# Tuning a helical minibinder against an XRE-family regulator

The target is a Halobacteroidaceae DNA-binding transcriptional regulator with an XRE-family helix-turn-helix domain.

Target sequence: MLLKHRLKQLRTEKKLTQKELGDHLELTPATISFYEIGRRTPDYETLINISNYFDVSLDYLLGKTHIRNSQTAKYLKDLPSKIVNELSSEPENLNKLMQTIYVAKKNNIQIKGLVKVIESVINAIP

Starting minibinder, 63 residues: MSLKEFVAQMSEEEREEYKDEAVEFVVDFIAENGKKLSKSSLIRFLFETLEFFVFLLKREEEQ

Predicted structure:
């Protein structure tokens, strides 16, 4: 169940058609469609290929976590606990925040300014 | 000229300086006005601000 929803969400976020995703994964468009409607479950090797292509964990794909990537999840330690708590009820917002910090660090962007903005928002939340 | 085109013409050093000014503006704005905003509005503003700063400084991730 969660796999079909998460696969469709990841594909549409990258603005890929089922054919285009299939071309990247060496799968037919029909196979992608069957995964997304829950008529077929990917085998282990296909799950690994999907996880690598979208840079998400197998645990995320299999529904064991709402956290997409353990590499981005380590940045939770760098964030004020109050914003993590405020976003935890909406896991996609938390994933978006972690991804934003990951992109900033990947591009050698000092996150001091971003943390200042986060802290000012926290202080304004009633 | 669009804001994207203006930012694309700036050096990395110029973008960092602009970012610092923009951070101070946003922090001051929230300090003066944030208590008037709902929690959902503040969270939305946070993400729009963060995305703008990453866009401002991100150079080569267009694909």

The site is largely helical, running from target Ile83 to Ile125. It combines nonpolar residues such as Leu87, Leu114, Val117, Ile118 and Val121 with charged ones, including Glu86, Lys96 and Lys116. The binder lays its second and third helices across it. Below, every residue numbered above 63 belongs to the target, and the rest belong to the binder.

All structures and effects on binding come from a computational model, not from measurement. Each design builds on the best one so far, the current lead.

## 1. Ile30 to Val, Glu51 to Gln

This pair is predicted to bind far better than the starting design. Binder Val30 keeps isoleucine's contacts with target Ser120 and Val121 using a smaller side chain. Gln51 gives up the salt bridge to target Lys96, only grazing it and Thr100. Elsewhere, Leu50 picks up target Val117 and Lys58 reaches Asn107. The helices may settle more comfortably, though neither swap can be credited alone. Both carry forward.

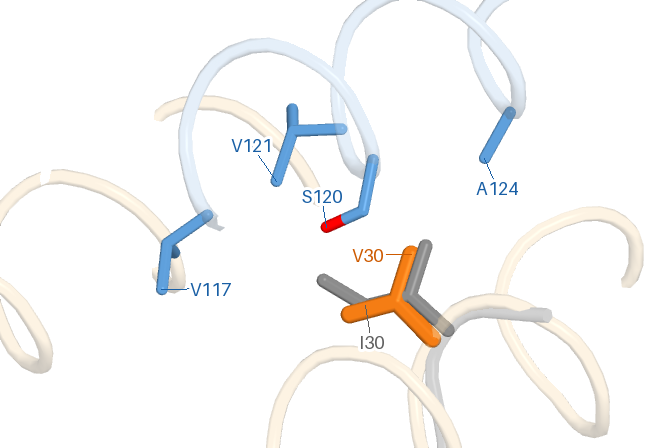
Binder Ile30 to Val, with the old side chain gray, the new one orange, and target Val117, Ser120, Val121 and Ala124 blue. Here and below, any dashes link polar atoms that lie close in one sampled model; only those that persist from model to model count as bonds in the text.

## 2. Gly34 to Asp, Arg59 to His

Predicted binding is far worse, and the current lead stays. Binder Gly34 and Arg59 lightly touch target Ala124 and Asn107, respectively, but the variant cannot be placed reliably. One possibility is that a side chain at position 34 crowds the target where glycine leaves room.

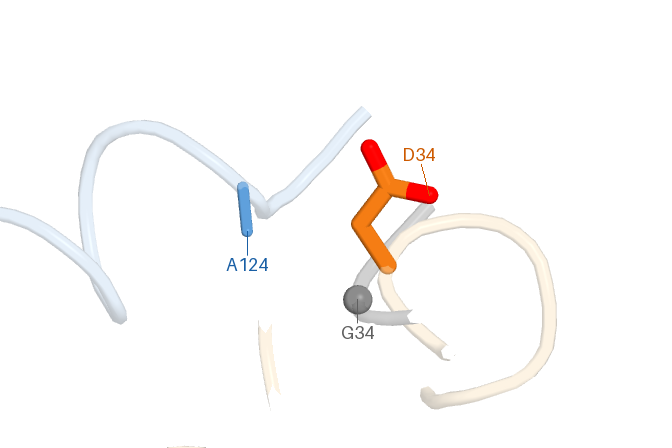
Binder Gly34 to Asp beside target Ala124.

## 3. Glu5 to Gln, Lys19 to Leu

The design is predicted to bind better and becomes the current lead. Position 5 makes no lasting target contact either way, and Leu19 brushes target Ile109 and Gln110 as lysine does. The gains lie elsewhere: Glu16 meets target Gln110, and Arg59 forms a backbone hydrogen bond to Asn107. Removing a charge near Ile109 might help, but the swapped residues' contacts do not explain the gain.

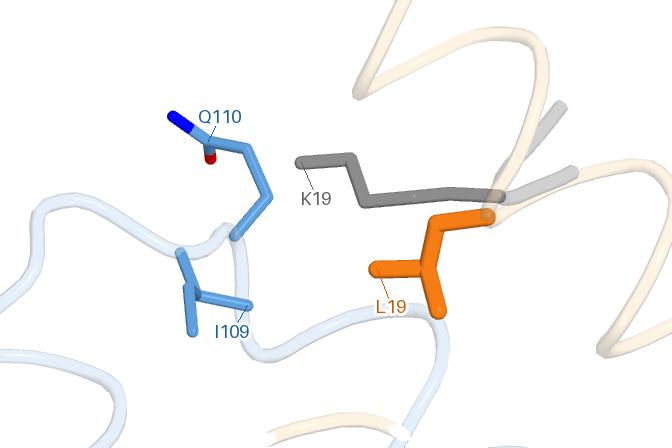
Binder Lys19 to Leu near target Ile109 and Gln110.

## 4. Asp20 to Asn, Phe47 to Ile

With these swaps the binder is predicted to bind far worse, so neither is kept. Position 20 stays off the target. Ile47 retains phenylalanine's contacts with target Asn93, Lys96 and Leu97 and adds Leu87. However, the binder shifts, taking Val23 off target Lys116 and Val117, and Glu16 off Gln110. The loss may reflect that rearrangement more than local packing.

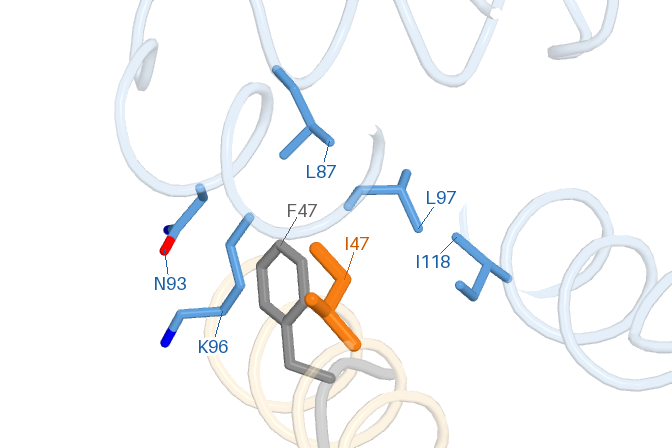
Binder Phe47 to Ile among target Leu87, Asn93, Lys96, Leu97 and Ile118.

## 5. Leu19 to Phe, Leu46 to Phe

The model predicts far worse binding, and the pair is dropped. Phe19 only skims target Leu114. Phe46 keeps leucine's contacts with target Val117, Ile118 and Val121 and adds Ile83, but neighbouring Leu50 loses Val117 and Ile118. A bulky ring at 46 may prop the next helical turn away from the hydrophobic patch.

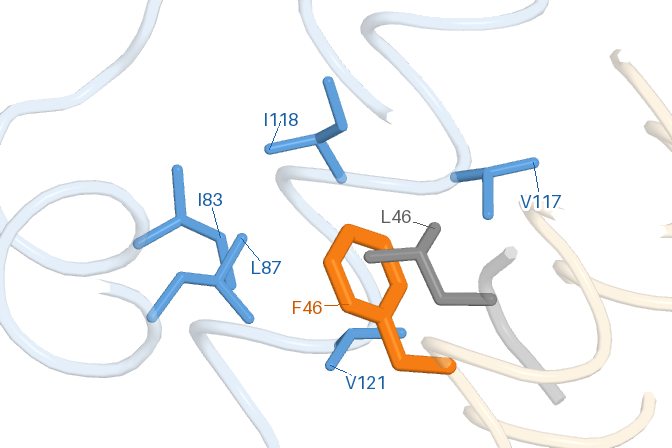
Binder Leu46 to Phe with target Ile83, Leu87, Val117, Ile118 and Val121.

## 6. Leu37 to Trp, Arg59 to His

This design is predicted to bind about as well as the current lead, which stays. Loop position 37 has no steady target contact with either side chain. His59 keeps the hydrogen bond to target Asn107, as a backbone interaction can, and also rests against that residue, while Val30 loses Val121. Tolerance of His59 here points toward Asp34 as the trouble in design 2.

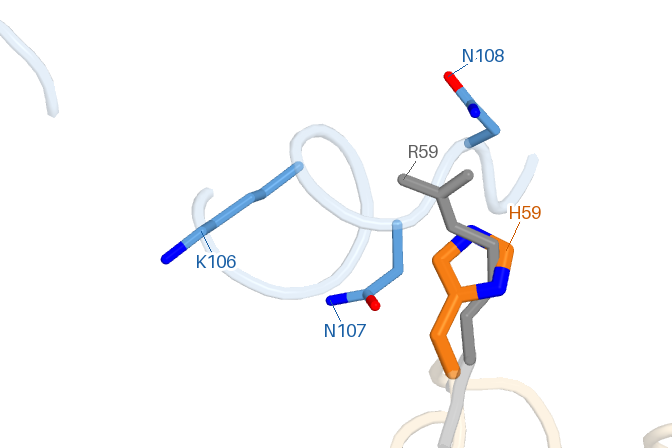
Binder Arg59 to His beside target Lys106, Asn107 and Asn108.

## 7. Gly34 to His, Gln51 to Met

Binding is predicted to be far worse, and both swaps are discarded. In the current lead, Gly34 grazes target Ala124 and Gln51 grazes Lys96 and Thr100; the variant has no dependable placement. Two chemically different replacements for Gly34 now accompany large losses, suggesting a need for glycine's size or backbone freedom, though Met51 could contribute.

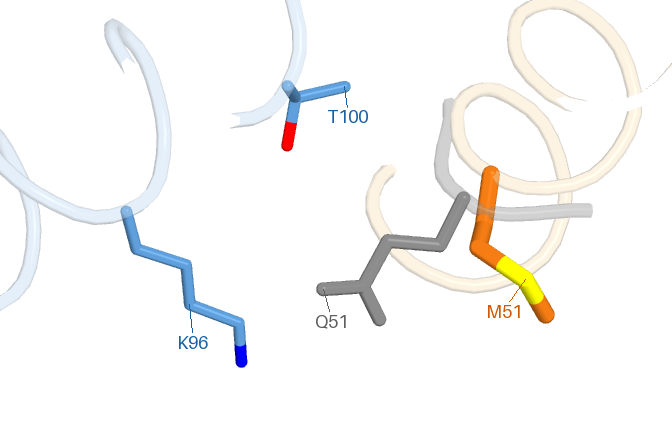
Binder Gln51 to Met, overlaid on the earlier design's pose, near target Lys96 and Thr100.

## 8. Leu46 to Tyr, Leu50 to Ile

This combination is predicted to bind far worse and is set aside. The two leucines together cover target Leu114, Val117, Ile118 and Val121, and without them the model finds no convincing arrangement. Tyrosine brings bulk and a hydroxyl to a greasy surface, while isoleucine branches closer to the backbone. Either could spoil the fit.

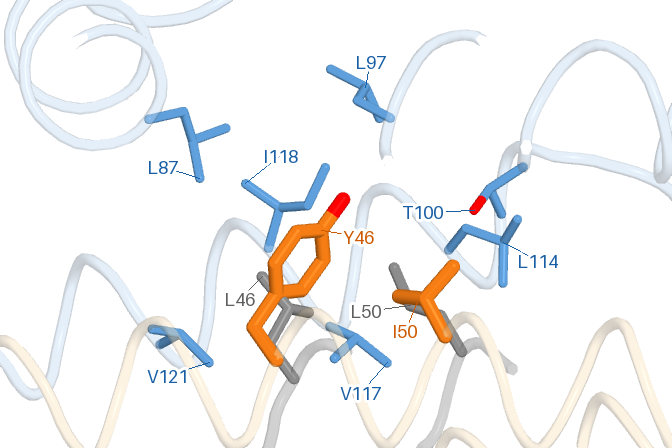
Binder Leu46 to Tyr and Leu50 to Ile, with target residues including Leu114, Val117, Ile118 and Val121.

## 9. Val30 to Pro, Leu57 to Phe

The prediction is for far worse binding, leaving the current lead in place. There, Val30 sits on target Ser120 and Val121 and Leu57 on Ile109; the variant's contacts are too uncertain to read. Proline is the likelier culprit, since it lacks the backbone amide hydrogen needed within a helix.

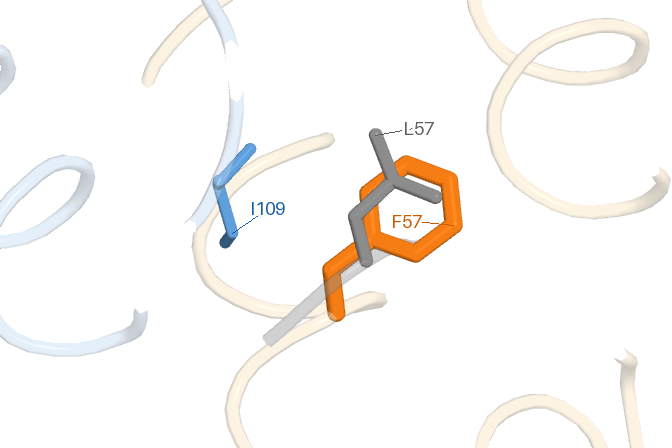
Binder Leu57 to Phe next to target Ile109.

## 10. Glu24 to Asp, Leu50 to Asn

The variant is predicted to bind worse and is not retained. The shorter Asp24 loses glutamate's salt bridge to target Lys116. Asn50 still touches target Leu114 and Val117, and hydrogen bonds to the Leu114 backbone, but loses Ile118. That bond apparently cannot make up for the missing salt bridge and a polar amide in a hydrophobic patch.

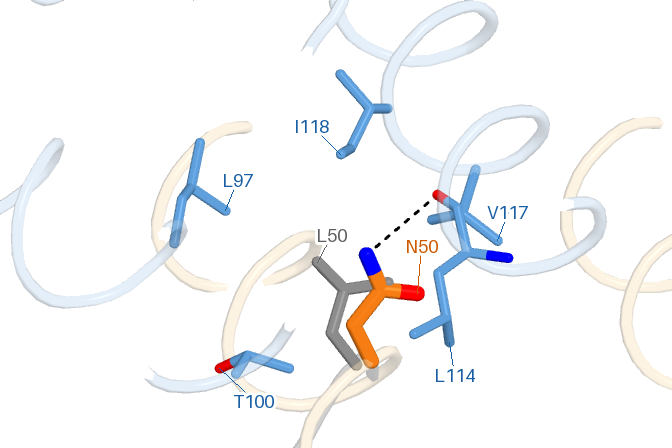
Binder Leu50 to Asn among target Leu97, Thr100, Leu114, Val117 and Ile118.

## 11. Leu19 to Phe, Phe47 to Ile

Together these are predicted to bind better, and both enter the current lead. Where Leu19 only brushes target Ile109 and Gln110, Phe19 lies against Gly113 and Leu114; glycine's lack of a side chain plausibly makes room for the ring. Ile47 keeps target Asn93 and Lys96 but gives up Leu97, while Ile43 gains Leu87 and Val54 gains Thr100.

Each swap also appears in an earlier losing pair. That casts suspicion on their former partners, Asn20 and Phe46, although Phe19 and Ile47 may instead depend on each other.

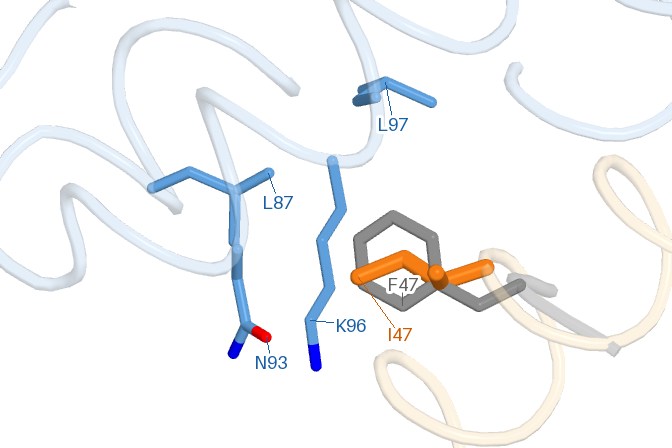
Binder Phe47 to Ile with target Leu87, Asn93, Lys96 and Leu97.

## 12. Asp20 to Asn, Ser41 to Ala

This design is predicted to bind far worse and is dropped. Neither position touches the target steadily before or after, so contacts offer no explanation. Asn20 is shared with design 4, hinting that aspartate matters indirectly, perhaps through charge or the binder's own fold.

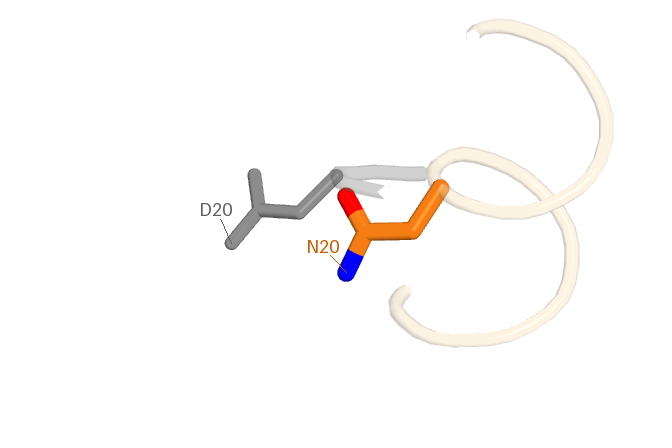
Binder Asp20 to Asn, with no target residue close enough to draw.

## 13. Lys35 to Gly, Leu57 to Phe

Predicted binding is essentially unchanged, and the current lead stands. Gly35 loses lysine's hydrogen bond to the backbone of target Asn123. Phe57 takes over leucine's contact with target Ile109, which Phe19 and Val54 now also reach. Gains and losses may cancel, and tolerance of Phe57 strengthens the case against proline in design 9.

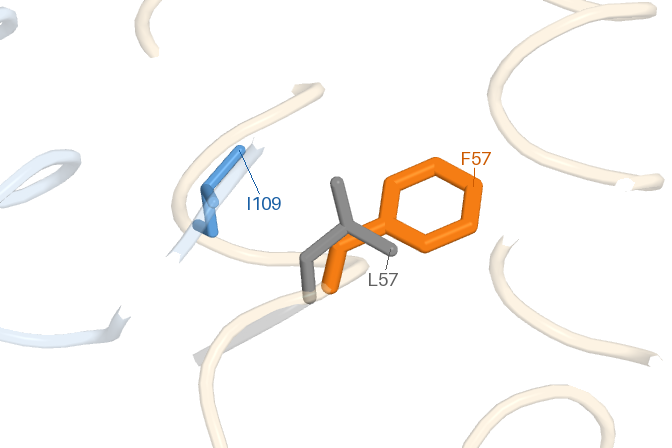
Binder Leu57 to Phe beside target Ile109.

## 14. Met1 to Pro, Glu32 to Arg

The binder is predicted to bind about the same, so neither swap is adopted. Both positions lack stable target contacts before and after, which probably explains why even a charge reversal passes unnoticed.

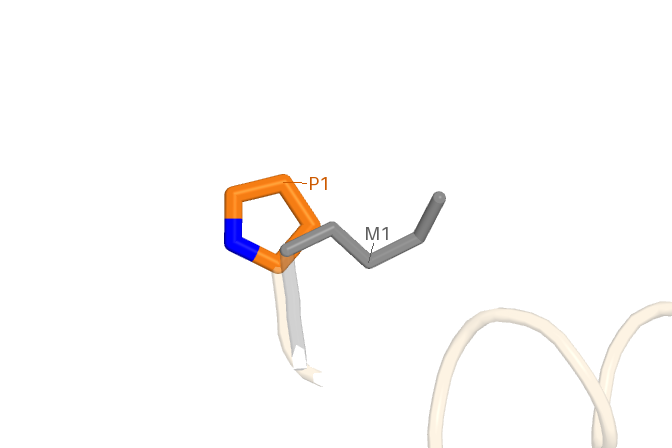
Binder Met1 to Pro, with no target residue near enough to show.

## 15. Lys39 to Leu, Ile47 to Tyr

Far worse binding is predicted, and the pair is rejected. In the current lead, Lys39 forms a salt bridge with target Glu86 and leans on Ile125, while Ile47 meets Asn93 and Lys96. The variant has no trustworthy bound position. Leucine cannot supply the charge pairing, and tyrosine may fit poorly, although earlier leads accommodate a phenylalanine ring at 47.

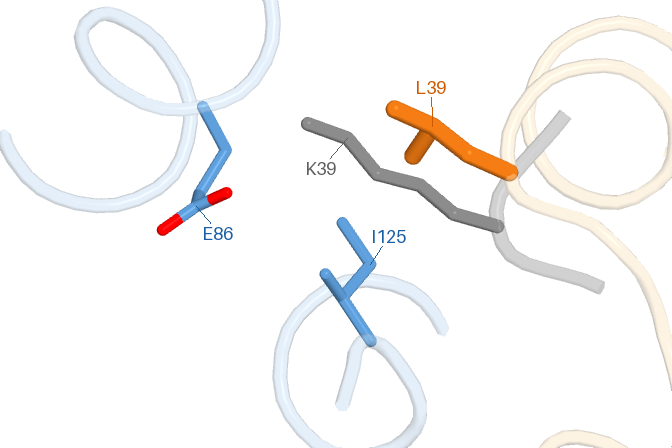
Binder Lys39 to Leu near target Glu86 and Ile125.

## 16. Val30 to Ile, Leu42 to Met

The result is predicted to bind far worse and is not kept. Ile30 loses valine's contacts with target Ser120 and Val121, and Met42 holds Ile125 but loses Ala124. The binder shifts, pulling Phe19 and Val23 off target Gly113. Isoleucine does reach the target in the starting design, so the problem may be Met42 or the combination in this altered sequence.

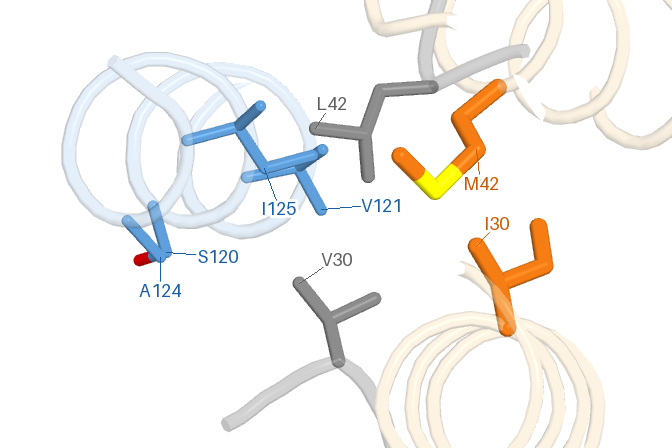
Binder Leu42 to Met and Val30 to Ile with target Ser120, Val121, Ala124 and Ile125.

## What this target wants

The best overall is design 11, predicted to bind far better than the start, with a confidently modelled interface. Its net changes are Glu5 to Gln, Lys19 to Phe, Ile30 to Val, Phe47 to Ile and Glu51 to Gln.

Final sequence: MSLKQFVAQMSEEEREEYFDEAVEFVVDFVAENGKKLSKSSLIRFLIETLQFFVFLLKREEEQ

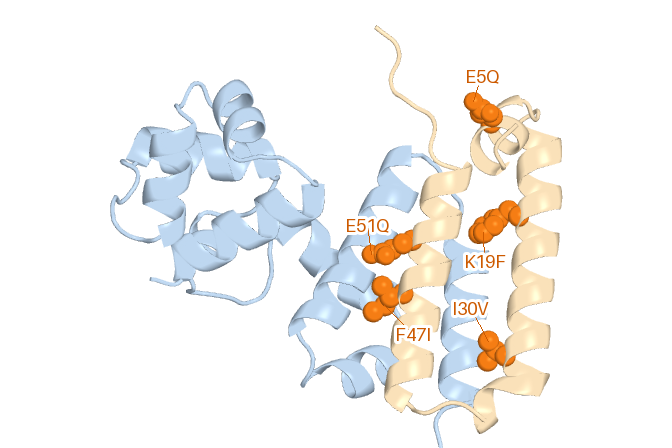
The final complex, with the target pale blue, the binder pale orange and side chains that differ from the start as orange spheres.

The predictions favor a core of medium-sized aliphatic side chains. On the binder's third helix, Leu46 and Leu50 cover target Leu114, Val117, Ile118 and Val121, flanked by Leu42, Ile43, Ile47, Val54 and Leu57. On the second, Val23, Val26, Val27 and Val30 follow the target from Gly113 to Val121. Aromatic rings fit toward one end: binder Phe19 and Phe53 meet target Leu114, and Phe57 is tolerated.

Around that core, the favored design pairs binder Glu24 with target Lys116 and binder Lys39 with target Glu86. The salt bridge to target Lys96 appears dispensable.

The predictions disfavor designs with rings at binder position 46, Ile or Asn at 50, proline at 30, methionine at 42, Asn at 20, or replacements for Gly34 or Lys39. Because every swap comes with a partner, each of these single-position lessons remains an inference.